# Reading an antibody interface, one mutation at a time

The target is UDP-N-acetylglucosamine 2-epimerase from Gammaproteobacteria; the sequence shown may be one domain of it.

Target sequence: MRRYLFAQKAVAPAGELPDEFILATLHRAENTDSPERLANIVNALNQLHQTLAPIVLPLHPRTRKLIAEQGLELNVHLTDPVGYFEMVWLLDHCQLVLTDSGGVQKEAF

Starting antibody, heavy chain (H:) and light chain (L:) variable domains: VH: EVQLQESGPSLVKPSQTLSLTCSVTGDSKTGHSWNWIRKFPGNKLEYMGYIFVLGNAYYNPSLESRISITRDTSKNQYYLQLNSVTTEDTATYFCARRDAYKGYFYWGQGTTLTVSS VL: QAVVTQESALTTSPGETVTLTCRSSTGAVANGYRANWVQEKPDHLFTGLIGGTSNRAPGVPARFSGSLIGDKAALTITGAQTEDEAIYFCALFNKRLRVFGGGTKLTVL

A model of the two together, with the target as the first chain:
């Protein structure tokens, strides 16, 4: 019930977005604090974005800096961290959610 | 240059299942959805549904109980199945590829279906 | 049940600028919708002109542009030509809504 009411207040994030996209998240410390794990995630996201479908990834500036410090390039559609209503909008409009817990999450909203 | 060609019967009887094929040439499969749209005799367009590159599909709620969109990626073919047709399903049927990045459509040539006893 | 409304007919002359509009009964187009513009010429010849509200498809003449004007999507033809005489459909798309308008018959005299 409350989630439905918040979805009615959802707002599109600022800036251009791919028309159809996969929403990816990268927020768990165990994935960002391990150089090997972070590199593997970056490489996988780049490959999916290039070969499968556009990836939209809200990414904290600190994590973006960590990626750059390892000499990695992240070649997906990046956004700055978004607010709650923008995230609800992204969840409502993406094709699928890909989380950094290693799974593909089917949308249930 | 991408080319889309619809094929299937031109006449089906009420209560039968309509099956149409969209054959795609000259295209990459990456970053696209494959859509079915129909144009009724009164010049009204109806969006029927799509299948995305990952195999997930969307169906227009008005058709949800009757429609199925599937694919065979090895043949680069996309399929529309519409069950329990009536004369109100008489239309020209189009497949269309939507670019996932930019959103524009590449339309097929269309195939006309008549539903009649 | 969203209704997408377009002008039924417009007349212009070669060299003039004409703007076609597209409105949703359920709210402002800018709030999460992507507009598509499609040209229909005789014998069911459909050409996608604009996707993602403003993205011109490859091979579409530069005189065609898409934009938002107030609560509406707009297709502008800058310097109309006689071959632009056609029916123009808009469609408003998001994950939940994919509805075509009734089309605008453009006459170029």
């Amino acid at each position: 019930m409350r989630r439905y009411l918040f979805a009615q207040k959802a707002v599109a994030p600022a800036g251009e977005l791919p028309d159809e996209f996969i929403l990816a998240t990268l927020h768990r410390a165990e994935n960002t604090d391990s150089p090997e794990r972070l590199a593997n995630i970056v490489n996988a996201l780049n490959q999916l974005h290039q070969t499968l479908a556009p990836i939209v990834l809200p990414l904290h500036p600190r994590t973006r800096k960590l990626i750059a410090e390892q000499g990695l390039e992240l070649n997906v559609h990046l956004t700055d961290p978004v607010g709650y209503f923008e995230m609800v909008w992204l969840l409502d409009h993406c094709q699928l959610v890909l989380t950094d817990s290693g799974g593909v999450q089917k949308e249930a909203f | 240059e991408v080319q889309l060609q619809e094929s299937g019967p031109s006449l089906v009887k009420p209560s039968q299942t309509l099956s149409l094929t969209c054959s795609v040439t000259g295209d990459s499969k990456t970053g696209h959805s494959w859509n079915w749209i129909r144009k009724f005799p009164g010049n009204k367009l109806e969006y029927m549904g799509y299948i995305f590159v990952l195999g997930n599909a969307y169906y227009n709620p008005s058709l949800e109980s009757r429609i199925s969109i599937t694919r065979d990626t090895s043949k680069n073919q996309y399929y529309l199945q519409l069950n329990s047709v009536t004369t109100e399903d008489t239309a020209t049927y189009f497949c269309a590829r939507r670019d996932a990045y930019k959103g524009y459509f590449y339309w097929g040539q269309g195939t006309t279906l008549t539903v009649s006893s | 049940q969203a209704v997408v409304t377009q002008e039924s007919a417009l007349t212009t002359s070669p060299g003039e600028t004409v703007t076609l509009t597209c409105r949703s009964s359920t709210g402002a187009v800018a709030n999460g919708y992507r507009a598509n513009w499609v040209q229909e010429k005789p014998d069911h010849l459909f050409t996608g002109l604009i996707g993602g509200t403003s993205n011109r498809a490859p091979g579409v003449p530069a005189r065609f542009s898409g934009s938002l004007i107030g609560d509406k999507a707009a297709l502008t033809i800058t310097g109309a030509q006689t071959e632009d005489e056609a029916i123009y459909f808009c469609a408003l798309f998001n994950k939940r809504l994919r509805v075509f308008g009734g089309g605008t018959k453009l006459t170029v005299l």

Every structure and every outcome below is computed, a prediction judged at the binding interface and not a laboratory measurement.

## H:A100G + H:Y101S

What happens when two neighbors in CDR-H3 are both trimmed, Ala100 to glycine and Tyr101 to serine? (Numbering simply runs along each chain.)

The variant comes out behind in the prediction, so the starting design remains the current lead. There, the backbones of H:Ala100 and H:Tyr101 hydrogen-bond with the backbone of the target's Asp19, and H:Ala100 also reaches Glu20 this way. H:Tyr101 packs against the target's His49 and Pro54. The variant's placement is too uncertain to compare contacts, but losing nonpolar surface beside Pro54 may contribute.

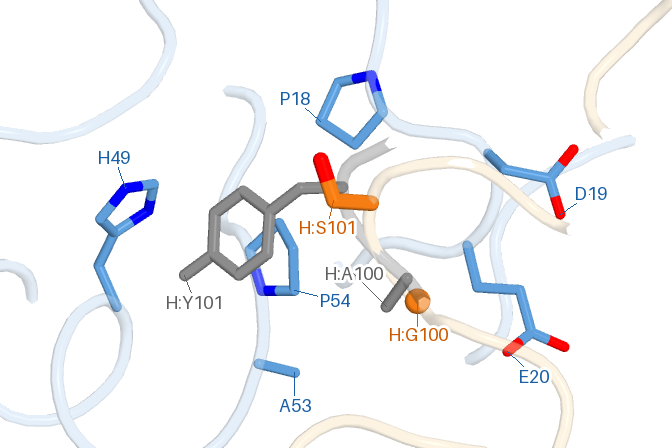
H:A100G + H:Y101S near the target's Asp19, Glu20, His49 and Pro54, with the old side chains gray, the new ones orange and the target's residues blue. These views use one predicted model apiece and draw its polar contacts as dashes; the text counts only contacts that most of the models share.

## H:S33K + H:Y101K

Could two lysines serve here, one replacing Ser33 in CDR-H1 and one replacing Tyr101 in CDR-H3?

This variant is strongly disfavored by the calculation, and the current lead stands. In the lead, H:Ser33 hydrogen-bonds to the target's Glu20, while H:Tyr101 packs on His49 and Pro54. A lysine near Glu20 has the right charge on paper, but the model finds no dependable placement for either new side chain. One possible reason is that a charged group suits the surface beside Pro54 poorly; the pair cannot be separated.

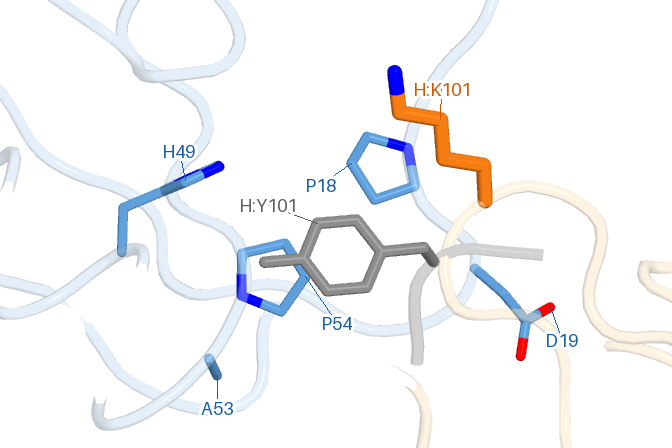
H:Y101K, shown with the target's Pro18, Asp19, His49, Ala53 and Pro54.

## H:D99E

Does it matter if Asp99 in CDR-H3 becomes glutamate, which keeps the negative charge but is one carbon longer?

The mutation is predicted to be neutral, and the current lead is kept. Before and after, residue 99 only grazes the target's Asp19. Elsewhere, H:Phe52 gains packing on the target's Ile22 while H:Ala100 loses its packing on Glu20. With like charge replacing like at the interface's edge, little change is unsurprising.

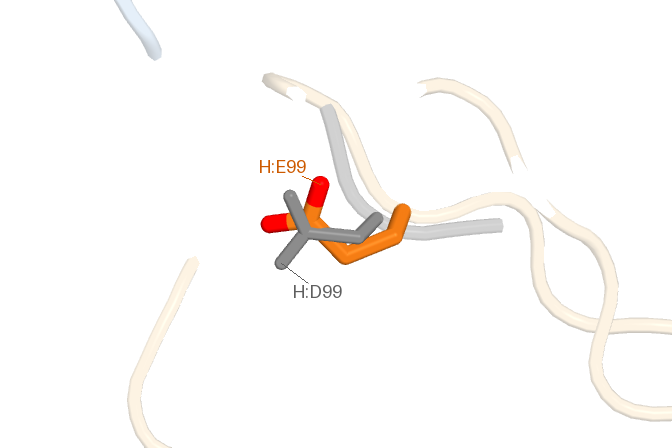
H:D99E, where no target residue is close enough to be drawn.

## H:F52H + H:A100Y

What if Phe52 in CDR-H2 becomes histidine while Ala100 in CDR-H3 becomes tyrosine?

The modelled interaction gets weaker, and the lead is unchanged. H:Phe52 had packed on the target's Glu20, Ala53 and Gln95; H:His52 turns to Thr51 and Leu52 instead, hydrogen-bonding to their backbone. H:Tyr100 keeps the backbone hydrogen bonds to Asp19 and Glu20 and adds packing on Ala53. The whole pose shifts, however. H:Lys102 gains a salt bridge with Glu16, but H:Gly31 loses its backbone pairing with Leu52 and H:Ser33 its hydrogen bond to Glu20. The losses may outweigh the gains, though neither mutation can be blamed alone.

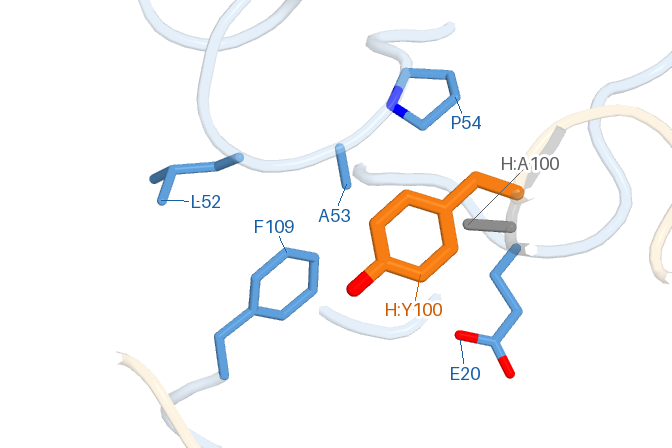
H:A100Y beside the target's Glu20, Leu52, Ala53, Pro54 and Phe109.

## H:F52L

Is any nonpolar side chain good enough at position 52 in CDR-H2, with leucine replacing phenylalanine?

The calculation disfavors this one, and the current lead stays. Here the mutation is alone, so the result belongs to position 52. Leucine is nonpolar too, but it is smaller and lacks the flat ring that H:Phe52 lays against the target's Glu20, Ala53 and Gln95. That missing aromatic surface is a plausible cause, although the variant's own placement is unreliable.

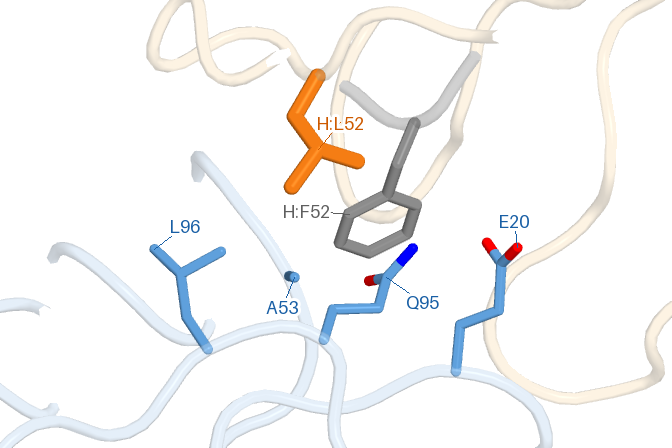
H:F52L with the target's Glu20, Ala53, Gln95 and Leu96.

## L:F93S

Can a residue with no steady contact to the target still matter, when Phe93 in CDR-L3 becomes serine?

The variant comes out ahead in the prediction and becomes the current lead. Neither side chain at 93 holds the target. The differences lie nearby: L:Arg96 now hydrogen-bonds to the backbone of the target's Asp92, L:Arg98 forms a salt bridge with Asp19, and H:Arg98 packs on Glu20. Perhaps the smaller, polar serine lets the loop's arginines settle better, but the contacts show only that the changes coincide.

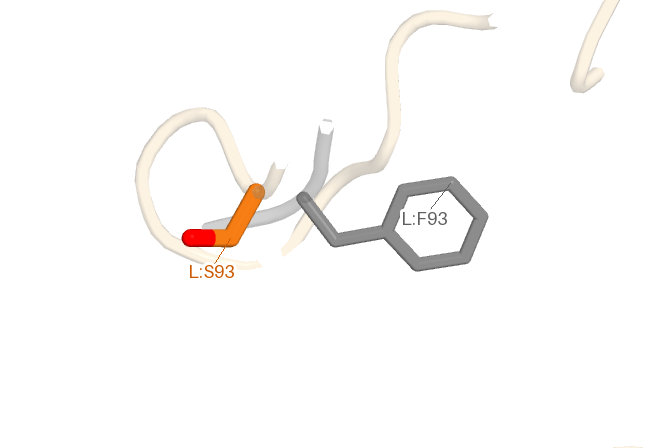
L:F93S, where no target residue is close enough to be drawn.

## H:H32Y + L:R34K

What follows from changing His32 in CDR-H1 to tyrosine together with Arg34 in CDR-L1 to lysine?

The pair is favored by the calculation, and both mutations are carried into the new current lead. H:His32 had only brushed the target's Glu20, and H:Tyr32 makes no steady contact. The visible change is in the light chain: L:Arg34 held the backbone of Pro18 and Asp19, whereas L:Lys34 forms a salt bridge with Glu16 and hydrogen-bonds to the backbone of Leu17. H:Tyr58 also gains packing on Gln95. Pairing lysine with an acidic residue makes sense, but the credit remains shared.

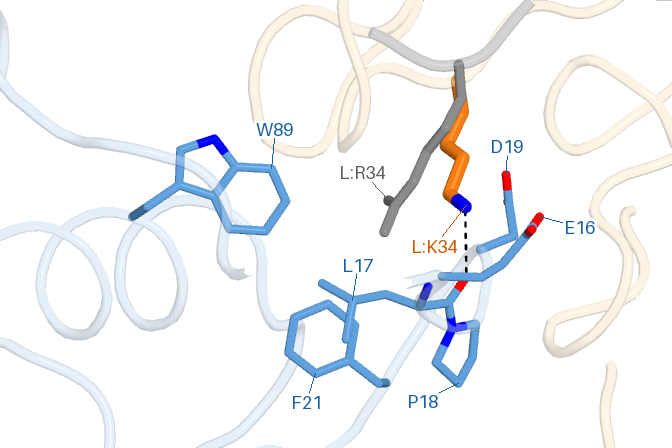
L:R34K with the target's Glu16, Leu17, Pro18, Asp19, Phe21 and Trp89.

## H:L54R + H:Y58P

How does CDR-H2 fare with arginine at Leu54 and proline at Tyr58?

Far behind: the pair is predicted to be strongly deleterious, and the lead does not change. H:Leu54 packed on the target's Leu52 and Leu96, but H:Arg54 keeps only Leu96. H:Tyr58 packed on Gln95 and hydrogen-bonded to its backbone; H:Pro58 does neither. Light-chain hydrogen bonds to the backbone of Leu17, Leu91 and Asp92 vanish as well. A charge set among leucines, plus a lost tyrosine, fits the large drop, in unknown proportions.

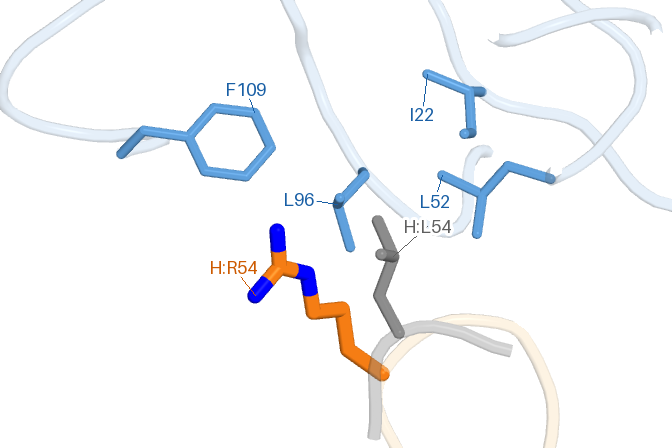
H:L54R among the target's Ile22, Leu52, Leu96 and Phe109.

## H:Y101V

Does position 101 in CDR-H3 need its aromatic ring, or will valine do?

By this prediction valine is neutral, and the current lead is retained. H:Val101 keeps the backbone hydrogen bond with the target's Asp19 and still packs on Pro54. It gives up the packing on Ala53 and the tyrosine's hydrogen bond to the backbone of His49. The retained contacts may be enough, since valine is still nonpolar.

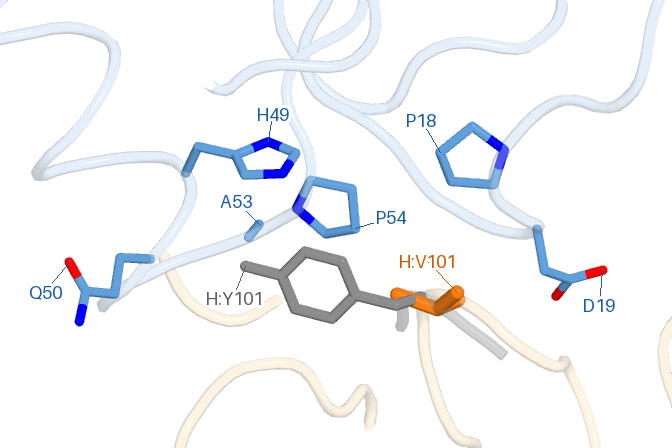
H:Y101V near the target's Asp19, His49, Ala53 and Pro54.

## H:F52Y

If the ring at position 52 in CDR-H2 stays but gains a hydroxyl, is tyrosine as good as phenylalanine?

It comes out behind in the prediction, and phenylalanine stays in the lead. H:Tyr52 still packs on the target's Glu20, Ala53 and Gln95 but loses Ile22. Farther off, H:Tyr50 no longer packs on Gln95, and L:Lys34 loses its salt bridge with Glu16. The added polarity may sit poorly beside a nonpolar isoleucine.

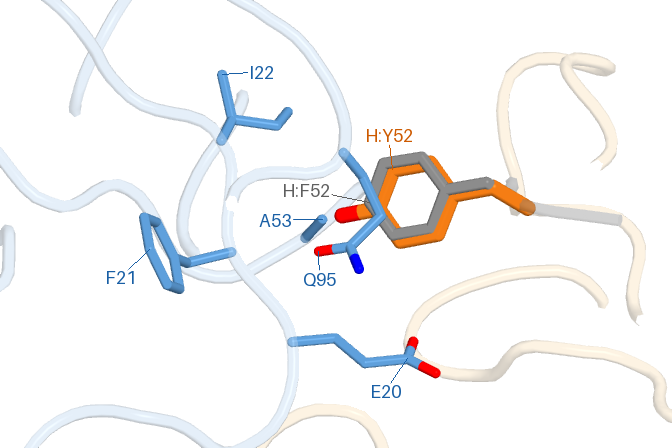
H:F52Y with the target's Glu20, Phe21, Ile22, Ala53 and Gln95.

## H:V53P

Can Val53 in CDR-H2 be swapped for the stiffer proline?

The swap is predicted to be neutral, so the lead is left alone. Valine and proline both pack on the target's Leu52, and no other contact changes. Two compact nonpolar side chains appear to do the same job.

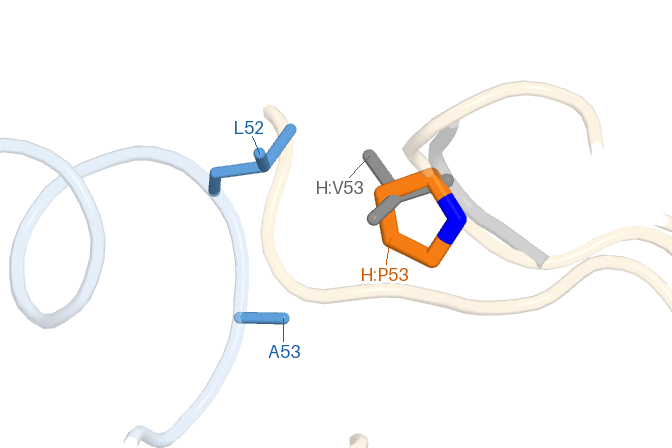
H:V53P beside the target's Leu52 and Ala53.

## H:L54F

Would a larger nonpolar side chain at Leu54 in CDR-H2, phenylalanine, do more?

No real difference emerges from the calculation, and leucine remains in the lead. H:Phe54 keeps the packing on the target's Leu52 and Leu96 and adds Ile22, while L:Lys95 loses its packing on His93. The small gain and small loss may cancel.

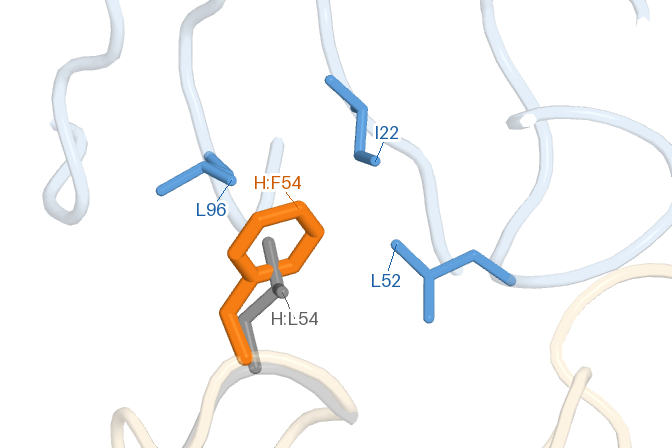
H:L54F with the target's Ile22, Leu52 and Leu96.

## H:G31M

Gly31 in CDR-H1 has no side chain; what does methionine's long one bring?

Plenty of contact, yet the mutation is predicted to be neutral and is not carried forward. The backbone pairing with the target's Leu52 survives, and H:Met31 also packs on Leu52, Ala53 and Pro54. H:Tyr101 shifts its hydrogen bond from the backbone of His49 to that residue's side chain. The contacts do not explain why the extra packing earns nothing.

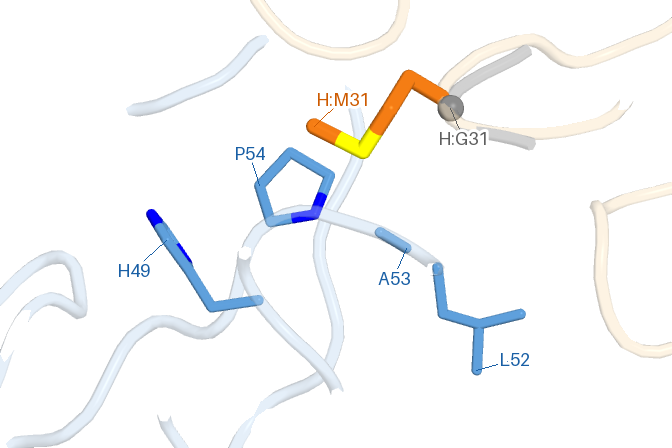
H:G31M with the target's His49, Leu52, Ala53 and Pro54.

## H:S33Y + L:R96Q

What if Ser33 in CDR-H1 becomes tyrosine while Arg96 in CDR-L3 becomes glutamine?

The modelled interaction gets much weaker, and the current lead holds. L:Arg96 had hydrogen-bonded to the backbone of the target's Leu91, Asp92 and Cys94 and packed on Asp92 and His93; L:Gln96 merely grazes Cys94 and Gln95. H:Tyr33 packs on Glu20 but loses serine's hydrogen bond to it, and H:Gly31 loses its pairing with Leu52. Replacing a long, positive side chain with a shorter, neutral one near Asp92 is a likely factor, though not an isolated one.

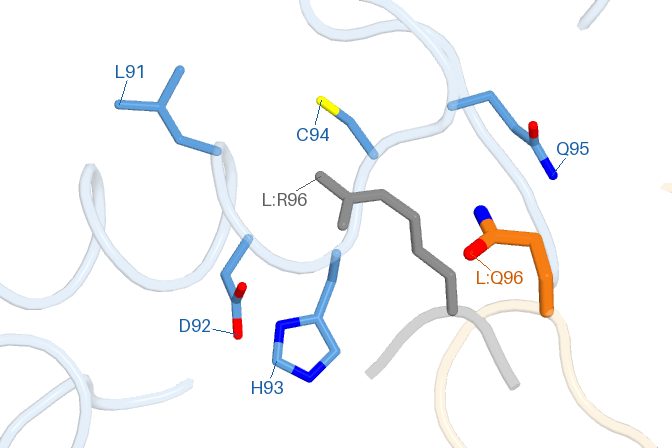
L:R96Q near the target's Leu91, Asp92, His93, Cys94 and Gln95.

## H:N56V

Is a hydrogen bond worth giving up for nonpolar contact, when Asn56 in CDR-H2 becomes valine?

This trade is favored by the calculation, and the variant becomes the current lead. H:Asn56 hydrogen-bonded to the backbone of the target's Gln95; H:Val56 packs on Leu96 instead, and H:Val53 gains packing on Ala53. A nonpolar side chain beside a leucine is a sensible match.

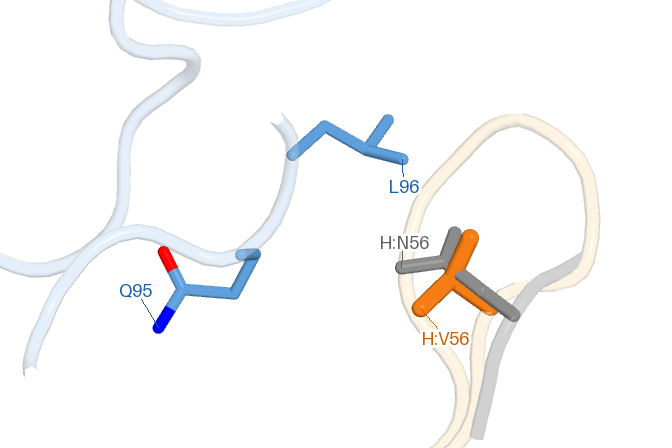
H:N56V with the target's Gln95 and Leu96.

## H:A100V + H:Y101F

Do slightly bulkier valine at Ala100 and hydroxyl-free phenylalanine at Tyr101 suit CDR-H3?

They come out behind in the prediction, leaving the lead in place. Both residues still pack on the target's Pro54, but their backbone hydrogen bonds with Asp19 and Glu20 disappear, as does the tyrosine's bond to His49. Since H:Y101V kept its backbone bond and was neutral, the lost backbone pairing is the likelier cause.

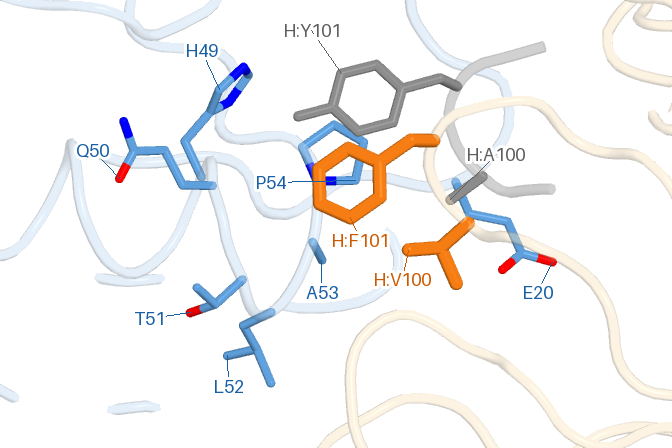
H:A100V + H:Y101F with the target's Glu20, His49, Gln50, Thr51, Leu52, Ala53 and Pro54.

## L:G32Y

Can tyrosine at Gly32 in CDR-L1 reach new ground on the target?

It can, but the variant is predicted to be neutral, and glycine stays. L:Gly32 just grazes the target's Ala12 and Trp89, whereas L:Tyr32 packs on both and hydrogen-bonds to the backbone of Gly15. Why this adds nothing is not evident from the contacts.

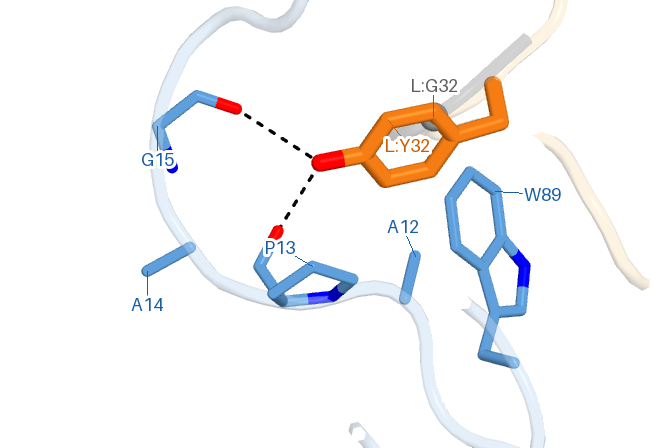
L:G32Y with the target's Ala12, Pro13, Ala14, Gly15 and Trp89.

## The final design

Which design leads at the end? It is the start plus L:F93S, H:H32Y, L:R34K and H:N56V, predicted to be far better than the start, with a confidently modelled interface.

Final antibody, heavy and light variable domains: VH: EVQLQESGPSLVKPSQTLSLTCSVTGDSKTGYSWNWIRKFPGNKLEYMGYIFVLGVAYYNPSLESRISITRDTSKNQYYLQLNSVTTEDTATYFCARRDAYKGYFYWGQGTTLTVSS VL: QAVVTQESALTTSPGETVTLTCRSSTGAVANGYKANWVQEKPDHLFTGLIGGTSNRAPGVPARFSGSLIGDKAALTITGAQTEDEAIYFCALSNKRLRVFGGGTKLTVL

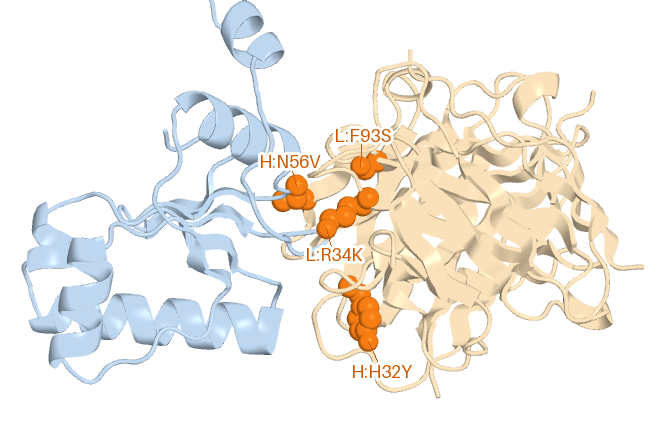
The whole final complex, with the target pale blue, the binder pale orange and the side chains that differ from the start as orange spheres.

## What this target wants from a binder

Which positions carry the interface? The predictions favor a nonpolar CDR-H2 against the target's Leu52, Ala53 and Leu96. Position H:52 is the most demanding: phenylalanine beats leucine and tyrosine in single tests, and histidine loses in a pair. H:54 accepts leucine or phenylalanine, H:53 valine or proline, and H:56 prefers valine to asparagine. H:Tyr58 is best kept, though its only test was paired.

What suits the acidic residues? Positive side chains: H:Arg98 for Asp19 and Glu20, L:Lys34 for Glu16, L:Arg96 and L:Lys95 around Asp92. Support for L:Lys34 and L:Arg96 comes from paired mutations, so it is suggestive only.

And CDR-H3? The predictions favor keeping small H:Ala100 and the backbone hydrogen bonds to Asp19 and Glu20. H:101 tolerates valine, while serine, lysine and phenylalanine lose there, each alongside another mutation.

What is best avoided? Charge among the leucines, polarity at H:52, and the assumption that more contact means stronger predicted binding: H:G31M and L:G32Y both add contacts without gain, while L:F93S helps without touching the target steadily.